# Nanobody substitutions against an ABM domain-containing protein

Target, an ABM domain-containing protein from a Gammaproteobacteria bacterium: MSEKVIEMATIKLLPGKTEQDLLQASEKFQQDFVNGLKGFISRELVHVKDNEYADIVHWQSMEDAKAVLTQEMSSDACMGFFSLMEMDKENPEAGVTHFKSLALYEAGHS

Starting nanobody (VHH), numbered sequentially along the chain: DVQLQASGGGSVQAGGSLRLSCVASQNISDFTPMGWYRQVPGSQRERVALIFLTLINYAGSVEGRFTISRDNAKNSIYLQMNNLKPEDSAVYYCRAFDGDIYWGQGTQVTVSS

Predicted complex (target, then binder):
């Protein structure tokens, strides 16, 4: 059984881009790309500070999370989303970290 | 919004070359995904080439013959098309991403036998 994975992708908006721009592109990204991905569990876009954000994604496995890399260049929604943010030219994955999920604690039913 | 102006189309014989240009109304950078698409009547537009950061992607049918390049100082991308074939005949469109997708007007490329 594969261990679940948490992906954190850091986002630094380009000059002149707004949180509203990011949210609009994020909705298309979710609808047109993320919802169709094998192993996708959940995704939360968060504000960190100033023009910095993070995309926090839960995956069924590391294999599912890594498989996304080969699909991104063929997705218009991905390109629209990525066009709003600064990325490392030589290593676009530099802002992405993967964590093994050891335990998840949720609010239970009373 | 991004306005795009494509140019450089024309008629050539098979084996010839053409260079397409696309100028953007706003500053572009390596962070601006841009590309070339083409369409024959009755078909969907198909991706020919995409450039983003240092990544370049080509359709298999044009790889080795076409070269996409970017000049951020001129707000432009280019498509150098060598060894043209009749099946390359189409209307070529440039496209840019700025949250949404923006298209240029098409430029006709016609390759005769």

All structures and outcomes are computed predictions, and none has been confirmed by experiment.

## Trial 1. Phe31Tyr/Asp100Glu

In the starting nanobody, the initial baseline, CDR1 Phe31 rests against target Leu14, Glu86 and Met87, and CDR3 Asp100 forms a salt bridge with target Lys28. Mutant Phe31Tyr/Asp100Glu has greatly diminished predicted binding. No reliable complex emerges, and the effects of the added hydroxyl and the longer acid cannot be separated.

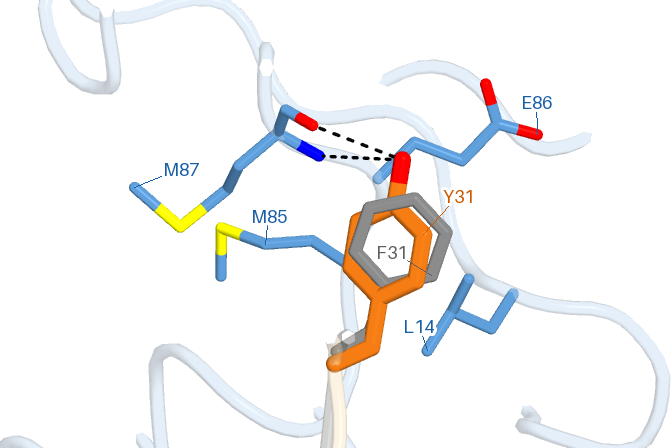
Phe31Tyr near target Leu14, Met85, Glu86 and Met87, with the old side chain gray, the new one orange and target residues blue. Dashes in these pictures mark polar contacts in a single prediction; only those that persist from model to model count as bonds in the text.

## Trial 2. Asn57Gln

Asn57, in CDR2, has no consistent contact with the target. After Asn57Gln, the modelled complex stays about as strong as before. The longer amide only grazes target Met73, probably too lightly to matter, and the baseline is unchanged.

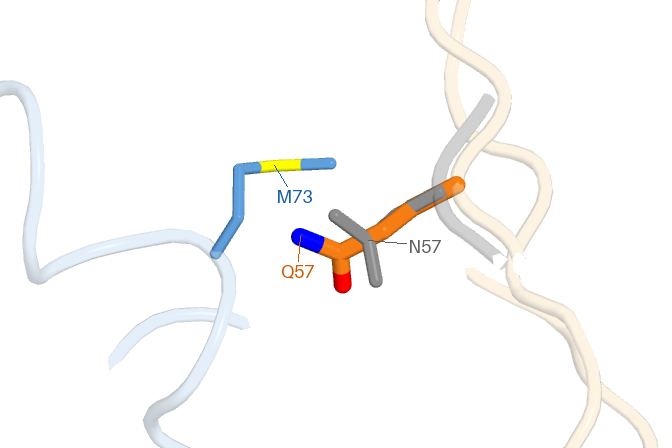
Asn57Gln beside target Met73.

## Trial 3. Asn57His/Phe97Met

This pair replaces the unengaged Asn57 and CDR3 Phe97, which lies against target Asp76, Met79 and Gly80. With Asn57His/Phe97Met, predicted binding weakens. The binding geometry becomes uncertain. Losing a flat ring against the target helix is a plausible cause, although His57 may contribute.

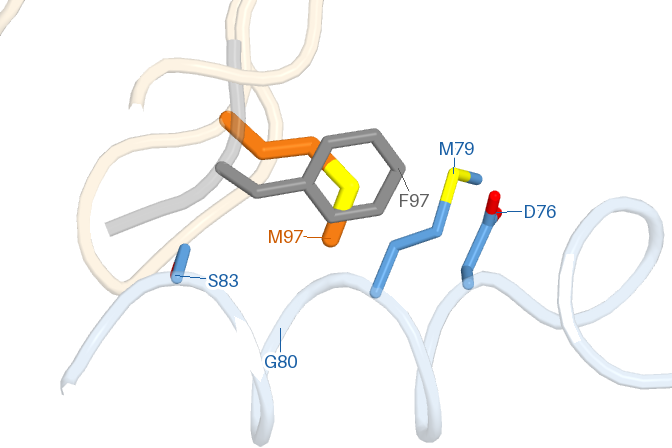
Phe97Met with target Asp76, Met79, Gly80 and Ser83.

## Trial 4. Leu53His/Thr54Glu

In CDR2, Leu53 contacts target Met87, Lys89 and Pro92, while Thr54 touches Lys89 and hydrogen-bonds to its backbone. Mutant Leu53His/Thr54Glu shows sharply diminished binding in the prediction. It has no dependable placement. A polar ring may suit this loop poorly, and glutamate lacks the hydroxyl that presumably supplies the hydrogen bond.

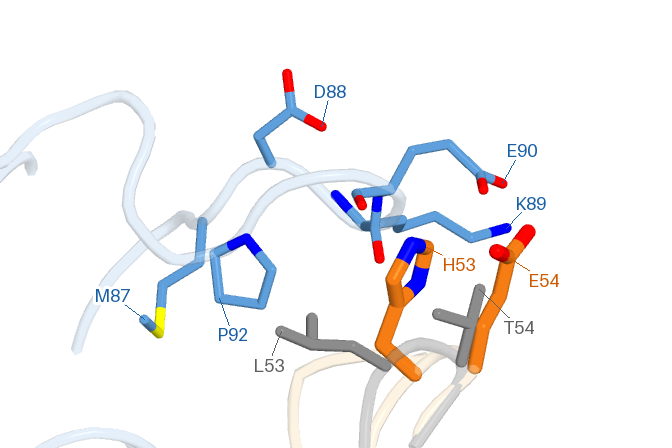
Leu53His/Thr54Glu laid onto the baseline pose, near target Met87, Lys89, Glu90 and Pro92.

## Trial 5. Asn57Arg

Asn57Arg places a long, positive side chain where the binder makes no lasting contact. The predicted strength of the complex remains much as before. Arg57 also finds no stable partner, suggesting a peripheral position, and is not retained.

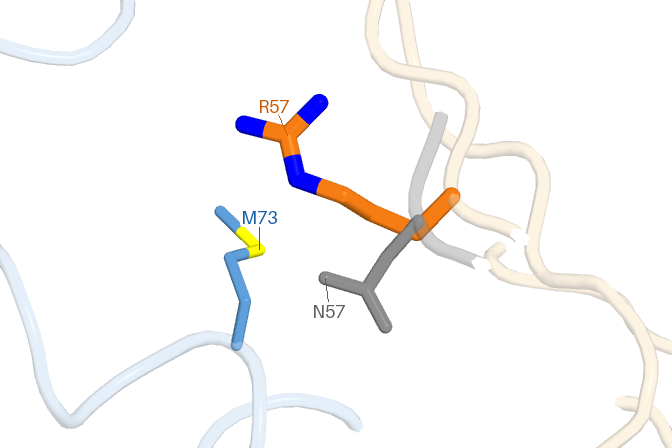
Asn57Arg near target Met73.

## Trial 6. Leu53Phe

Leu53Phe alone alters the binder's contact with target Met87, Lys89 and Pro92. With this substitution, predicted binding weakens greatly. The nanobody is no longer placed with confidence. Because phenylalanine is also hydrophobic, its size or rigid shape is the likelier problem.

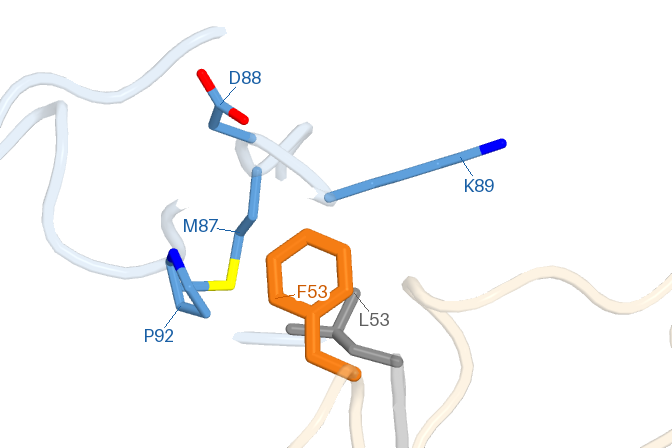
Leu53Phe with target Met87, Asp88, Lys89 and Pro92.

## Trial 7. Ile28Val/Thr54Ser

Binder Ile28, in CDR1, makes no regular target contact, whereas Thr54 leans on target Lys89 and bonds to its backbone. Mutant Ile28Val/Thr54Ser has enhanced predicted binding and becomes the baseline. Val28 remains unengaged, and Ser54 keeps both interactions, consistent with its retained hydroxyl. The contacts do not explain the gain or show which substitution provides it.

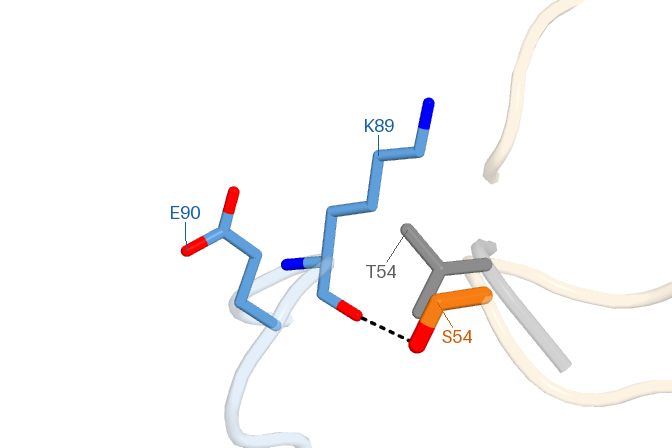
Thr54Ser beside target Lys89 and Glu90.

## Trial 8. Asp30Gly/Pro33Ala

In CDR1, Asp30 lies against target Lys89 and forms a salt bridge with it, and Pro33 contacts target Met79 and Ser83. Owing to Asp30Gly/Pro33Ala, the modelled complex weakens severely. No convincing arrangement is found. The pair removes a charge and a ring and probably loosens the loop, any of which could be responsible.

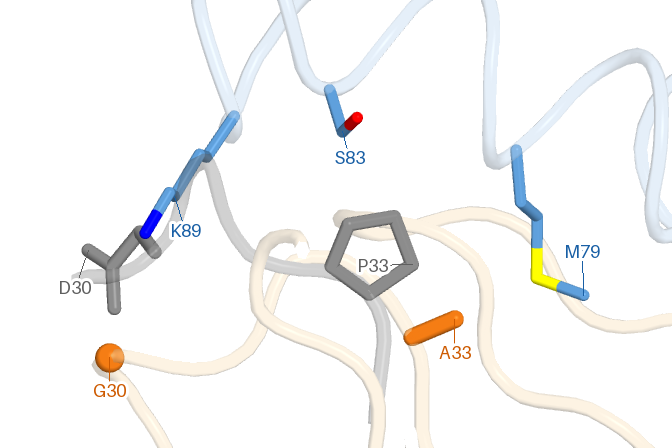
Asp30Gly/Pro33Ala with target Met79, Ser83 and Lys89.

## Trial 9. Leu55Tyr/Asp98Glu

CDR2 Leu55 touches target Met73, and CDR3 Asp98 pairs with target Lys17. With Leu55Tyr/Asp98Glu, binding is predicted to weaken. Both interactions persist, but binder Leu50 loses target Met73 and Met79 while binder Phe52 gains Met73. This rearranged packing may account for the decline, though it cannot be traced to either substitution.

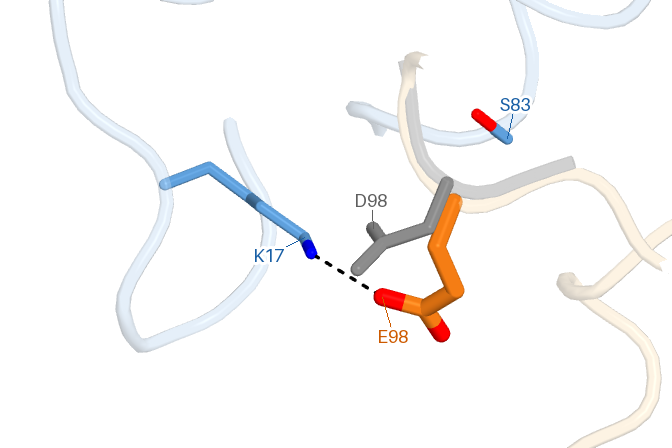
Asp98Glu near target Lys17 and Ser83.

## Trial 10. Phe31Ile/Leu53Tyr

Binder Phe31 meets target Leu14, Glu86 and Met87, and binder Leu53 sits on the loop bearing Lys89 and Pro92. For mutant Phe31Ile/Leu53Tyr, predicted binding is greatly diminished. The complex is poorly defined. As in trials 4 and 6, a ring at position 53 accompanies a large loss, so Ile31 need not be the cause.

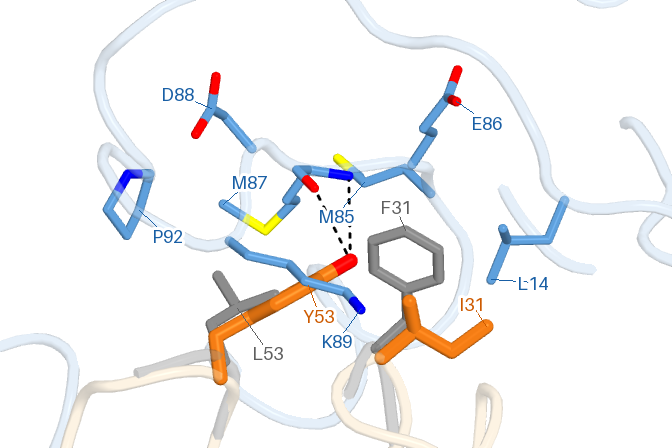
Phe31Ile/Leu53Tyr with target Leu14, Glu86, Met87, Lys89 and Pro92.

## Trial 11. Leu53Val/Leu55Trp

Binder Leu53 spans target Met87, Lys89 and Pro92, and Leu55 reaches only target Met73. After Leu53Val/Leu55Trp, the complex is predicted to hold about as well as before. Val53 gives up Met87, while Trp55 spreads across target Glu72, Met73, Met79, Phe82, Pro92 and Glu93.

Binder Phe31 now touches target Lys89, and Ser54 trades its packing there for new hydrogen bonds to the backbone of Lys89 and Glu90. Gains and losses may cancel, and the baseline stands despite the broader contact.

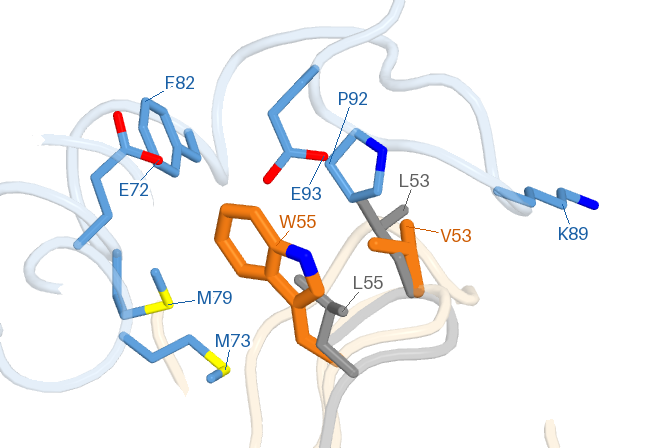
Leu53Val/Leu55Trp among target Glu72, Met73, Met79, Phe82, Lys89, Pro92 and Glu93.

## Trial 12. Asp100Gln

Asp100Gln neutralizes and lengthens the binder side chain that pairs with target Lys28. With this change, predicted binding weakens sharply. No trustworthy complex results. The lost salt bridge may matter, but so may aspartate's influence on the shape of CDR3.

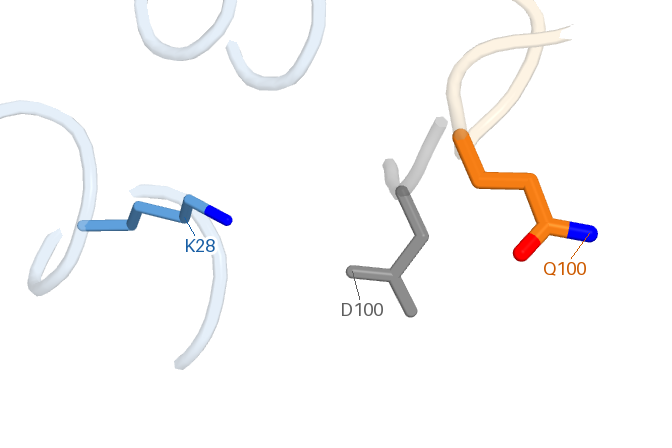
Asp100Gln near target Lys28.

## Trial 13. Asn57Asp/Asp100Glu

In this baseline, binder Asn57 brushes target Met73, and Asp100 still pairs with target Lys28. Mutant Asn57Asp/Asp100Glu shows diminished predicted binding. Neither new residue holds a contact. Glu100 keeps the charge yet misses the lysine, suggesting that length matters here, although Asp57 may share the cost.

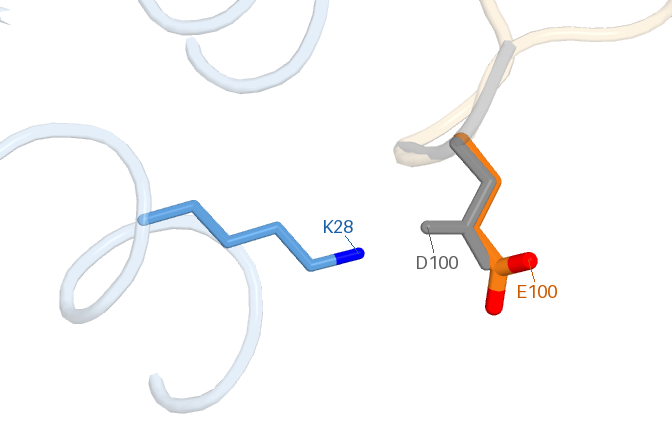
Asp100Glu near target Lys28.

## Trial 14. Phe31Leu/Ile101Asn

Binder Phe31 covers target Leu14, Glu86 and Met87, and CDR3 Ile101 abuts target Asp76. Owing to Phe31Leu/Ile101Asn, the modelled complex strengthens, and this variant becomes the baseline. Leu31 keeps only Met87, and Asn101 just skims target Lys28.

In the framework, Tyr37 now touches and hydrogen-bonds to target Asp76, and Arg47 settles against target Ser74. Replacing a hydrophobic neighbor of Asp76 with a hydrogen-bond donor may help, but neither substitution is tested alone.

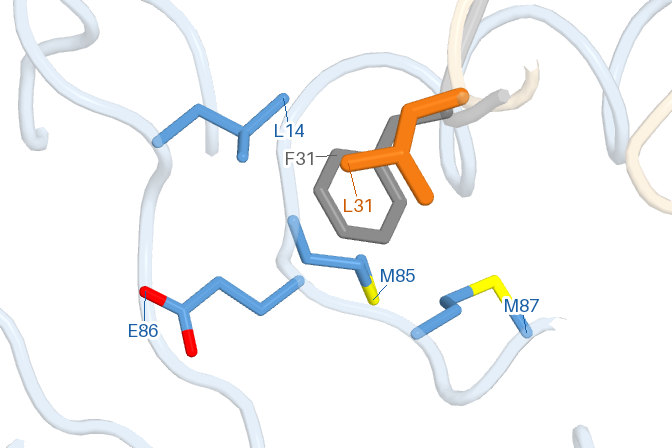
Phe31Leu with target Leu14, Met85, Glu86 and Met87.

## Trial 15. Leu55Arg

Leu55Arg replaces a CDR2 side chain that rests on target Met73. With arginine, predicted binding improves, and the substitution joins the baseline. Arg55 still lies against Met73, plausibly through its aliphatic stem. No new salt bridge appears, so the contacts leave the gain unexplained.

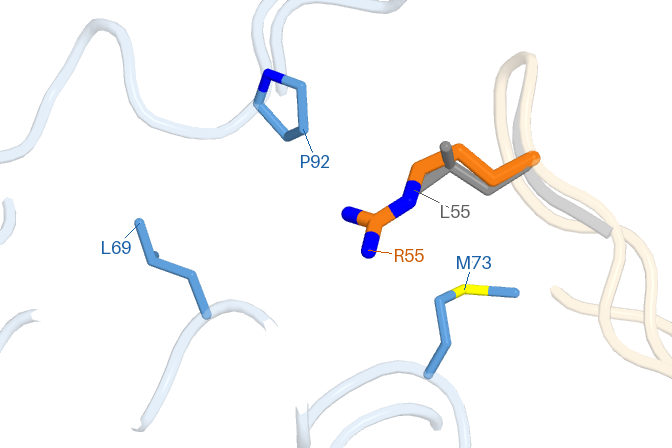
Leu55Arg with target Leu69, Met73 and Pro92.

## Trial 16. Leu50Thr

CDR2 Leu50 bridges target Met73 and Met79. In mutant Leu50Thr, predicted binding is greatly diminished. Thr50 reaches only Met79. Binder Arg47 also loses its hydrogen bond to the target's Met73 backbone, its contact with Ser74 and its salt bridge with Asp76. Leucine's hydrophobic reach therefore seems to support the neighboring polar network.

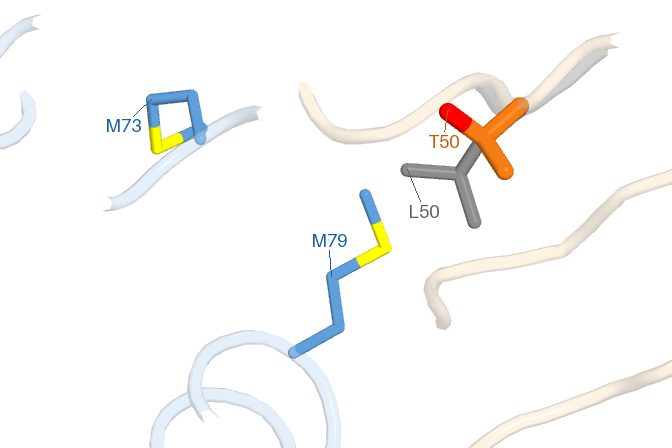
Leu50Thr with target Met73 and Met79.

## Trial 17. Gly99Asp/Asp100Ile

The backbone of CDR3 Gly99 hydrogen-bonds to target Ser83, while Asp100 has no persistent partner in this baseline. Owing to Gly99Asp/Asp100Ile, the predicted complex weakens greatly. Asp99 loses the hydrogen bond and pairs with target Lys17, but also approaches the like-charged target Asp21. Ile100 is unengaged. Repulsion or an altered loop conformation from either substitution may outweigh the new salt bridge.

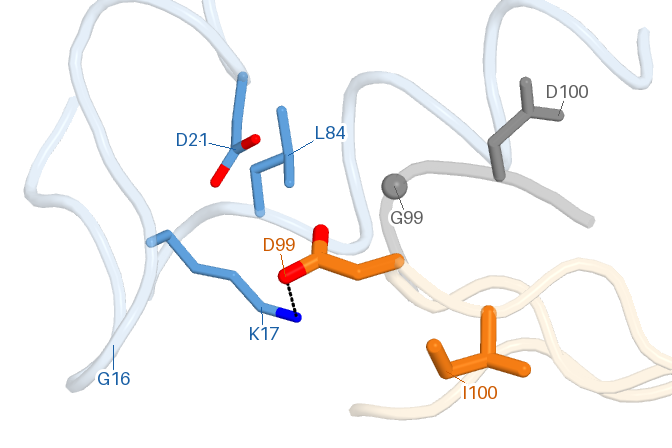
Gly99Asp/Asp100Ile, with the old binder laid onto the new pose, near target Gly16, Lys17, Asp21 and Leu84.

## Trial 18. Phe52Ile/Phe97Glu

CDR2 Phe52 nestles among target Met73, Met79, Phe82 and Met87, and CDR3 Phe97 covers target Asp76, Met79 and Gly80. With Phe52Ile/Phe97Glu, binding is predicted to weaken severely. No binding mode is well supported. Removing both rings from around Met79 and placing an acid near Asp76 could each contribute.

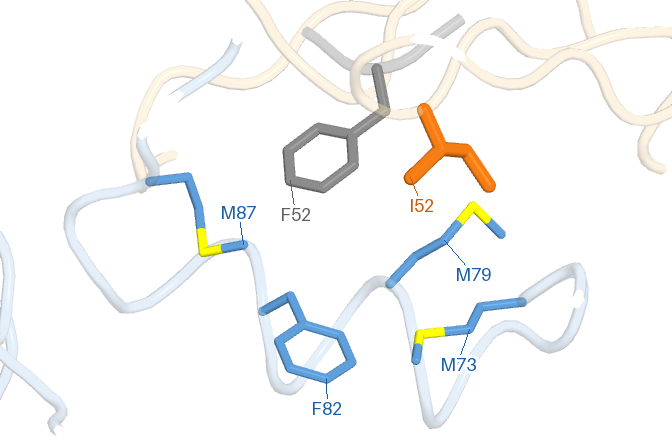
Phe52Ile with target Met73, Met79, Phe82 and Met87.

## Final design and what the predictions favor

The best design is the baseline from trial 15, Ile28Val/Phe31Leu/Thr54Ser/Leu55Arg/Ile101Asn. Its interface is modelled with confidence, and its predicted binding is far better than that of the starting nanobody.

Final sequence: DVQLQASGGGSVQAGGSLRLSCVASQNVSDLTPMGWYRQVPGSQRERVALIFLSRINYAGSVEGRFTISRDNAKNSIYLQMNNLKPEDSAVYYCRAFDGDNYWGQGTQVTVSS

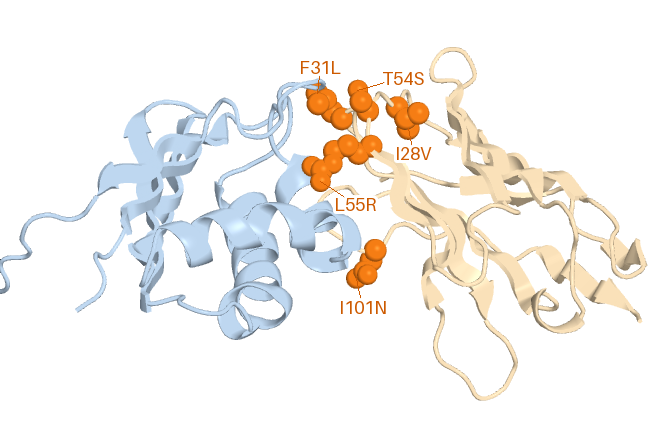
The whole final complex, with the target pale blue, the binder pale orange and side chains that differ from the start as orange spheres.

The predictions favor hydrophobic coverage of target Met73, Met79, Phe82 and Met87 by binder Leu31, Pro33, Leu50, Phe52 and Phe97. Within this group, only Leu50 is tested alone. Binder position 53 suits a compact aliphatic residue against target Lys89 and Pro92, and position 55 favors arginine over leucine beside Met73.

Around this core, the models favor matched polar partners. Binder Tyr37, Arg47 and Arg95 engage target Asp76, while binder Asp30 and Asp98 pair with target Lys89 and Lys17. A small hydroxyl residue suits position 54, where serine finally hydrogen-bonds to target Glu90, and binder Gly99 offers its backbone to target Ser83. Binder position 57 tolerates glutamine or arginine without benefit.

The predictions disfavor rings at binder position 53, a short polar residue at 50, and variants that remove Phe52, Phe97 or Gly99, or Asp30 together with Pro33. They also favor keeping Asp100, since every variant replacing it fares worse, even after its salt bridge has lapsed.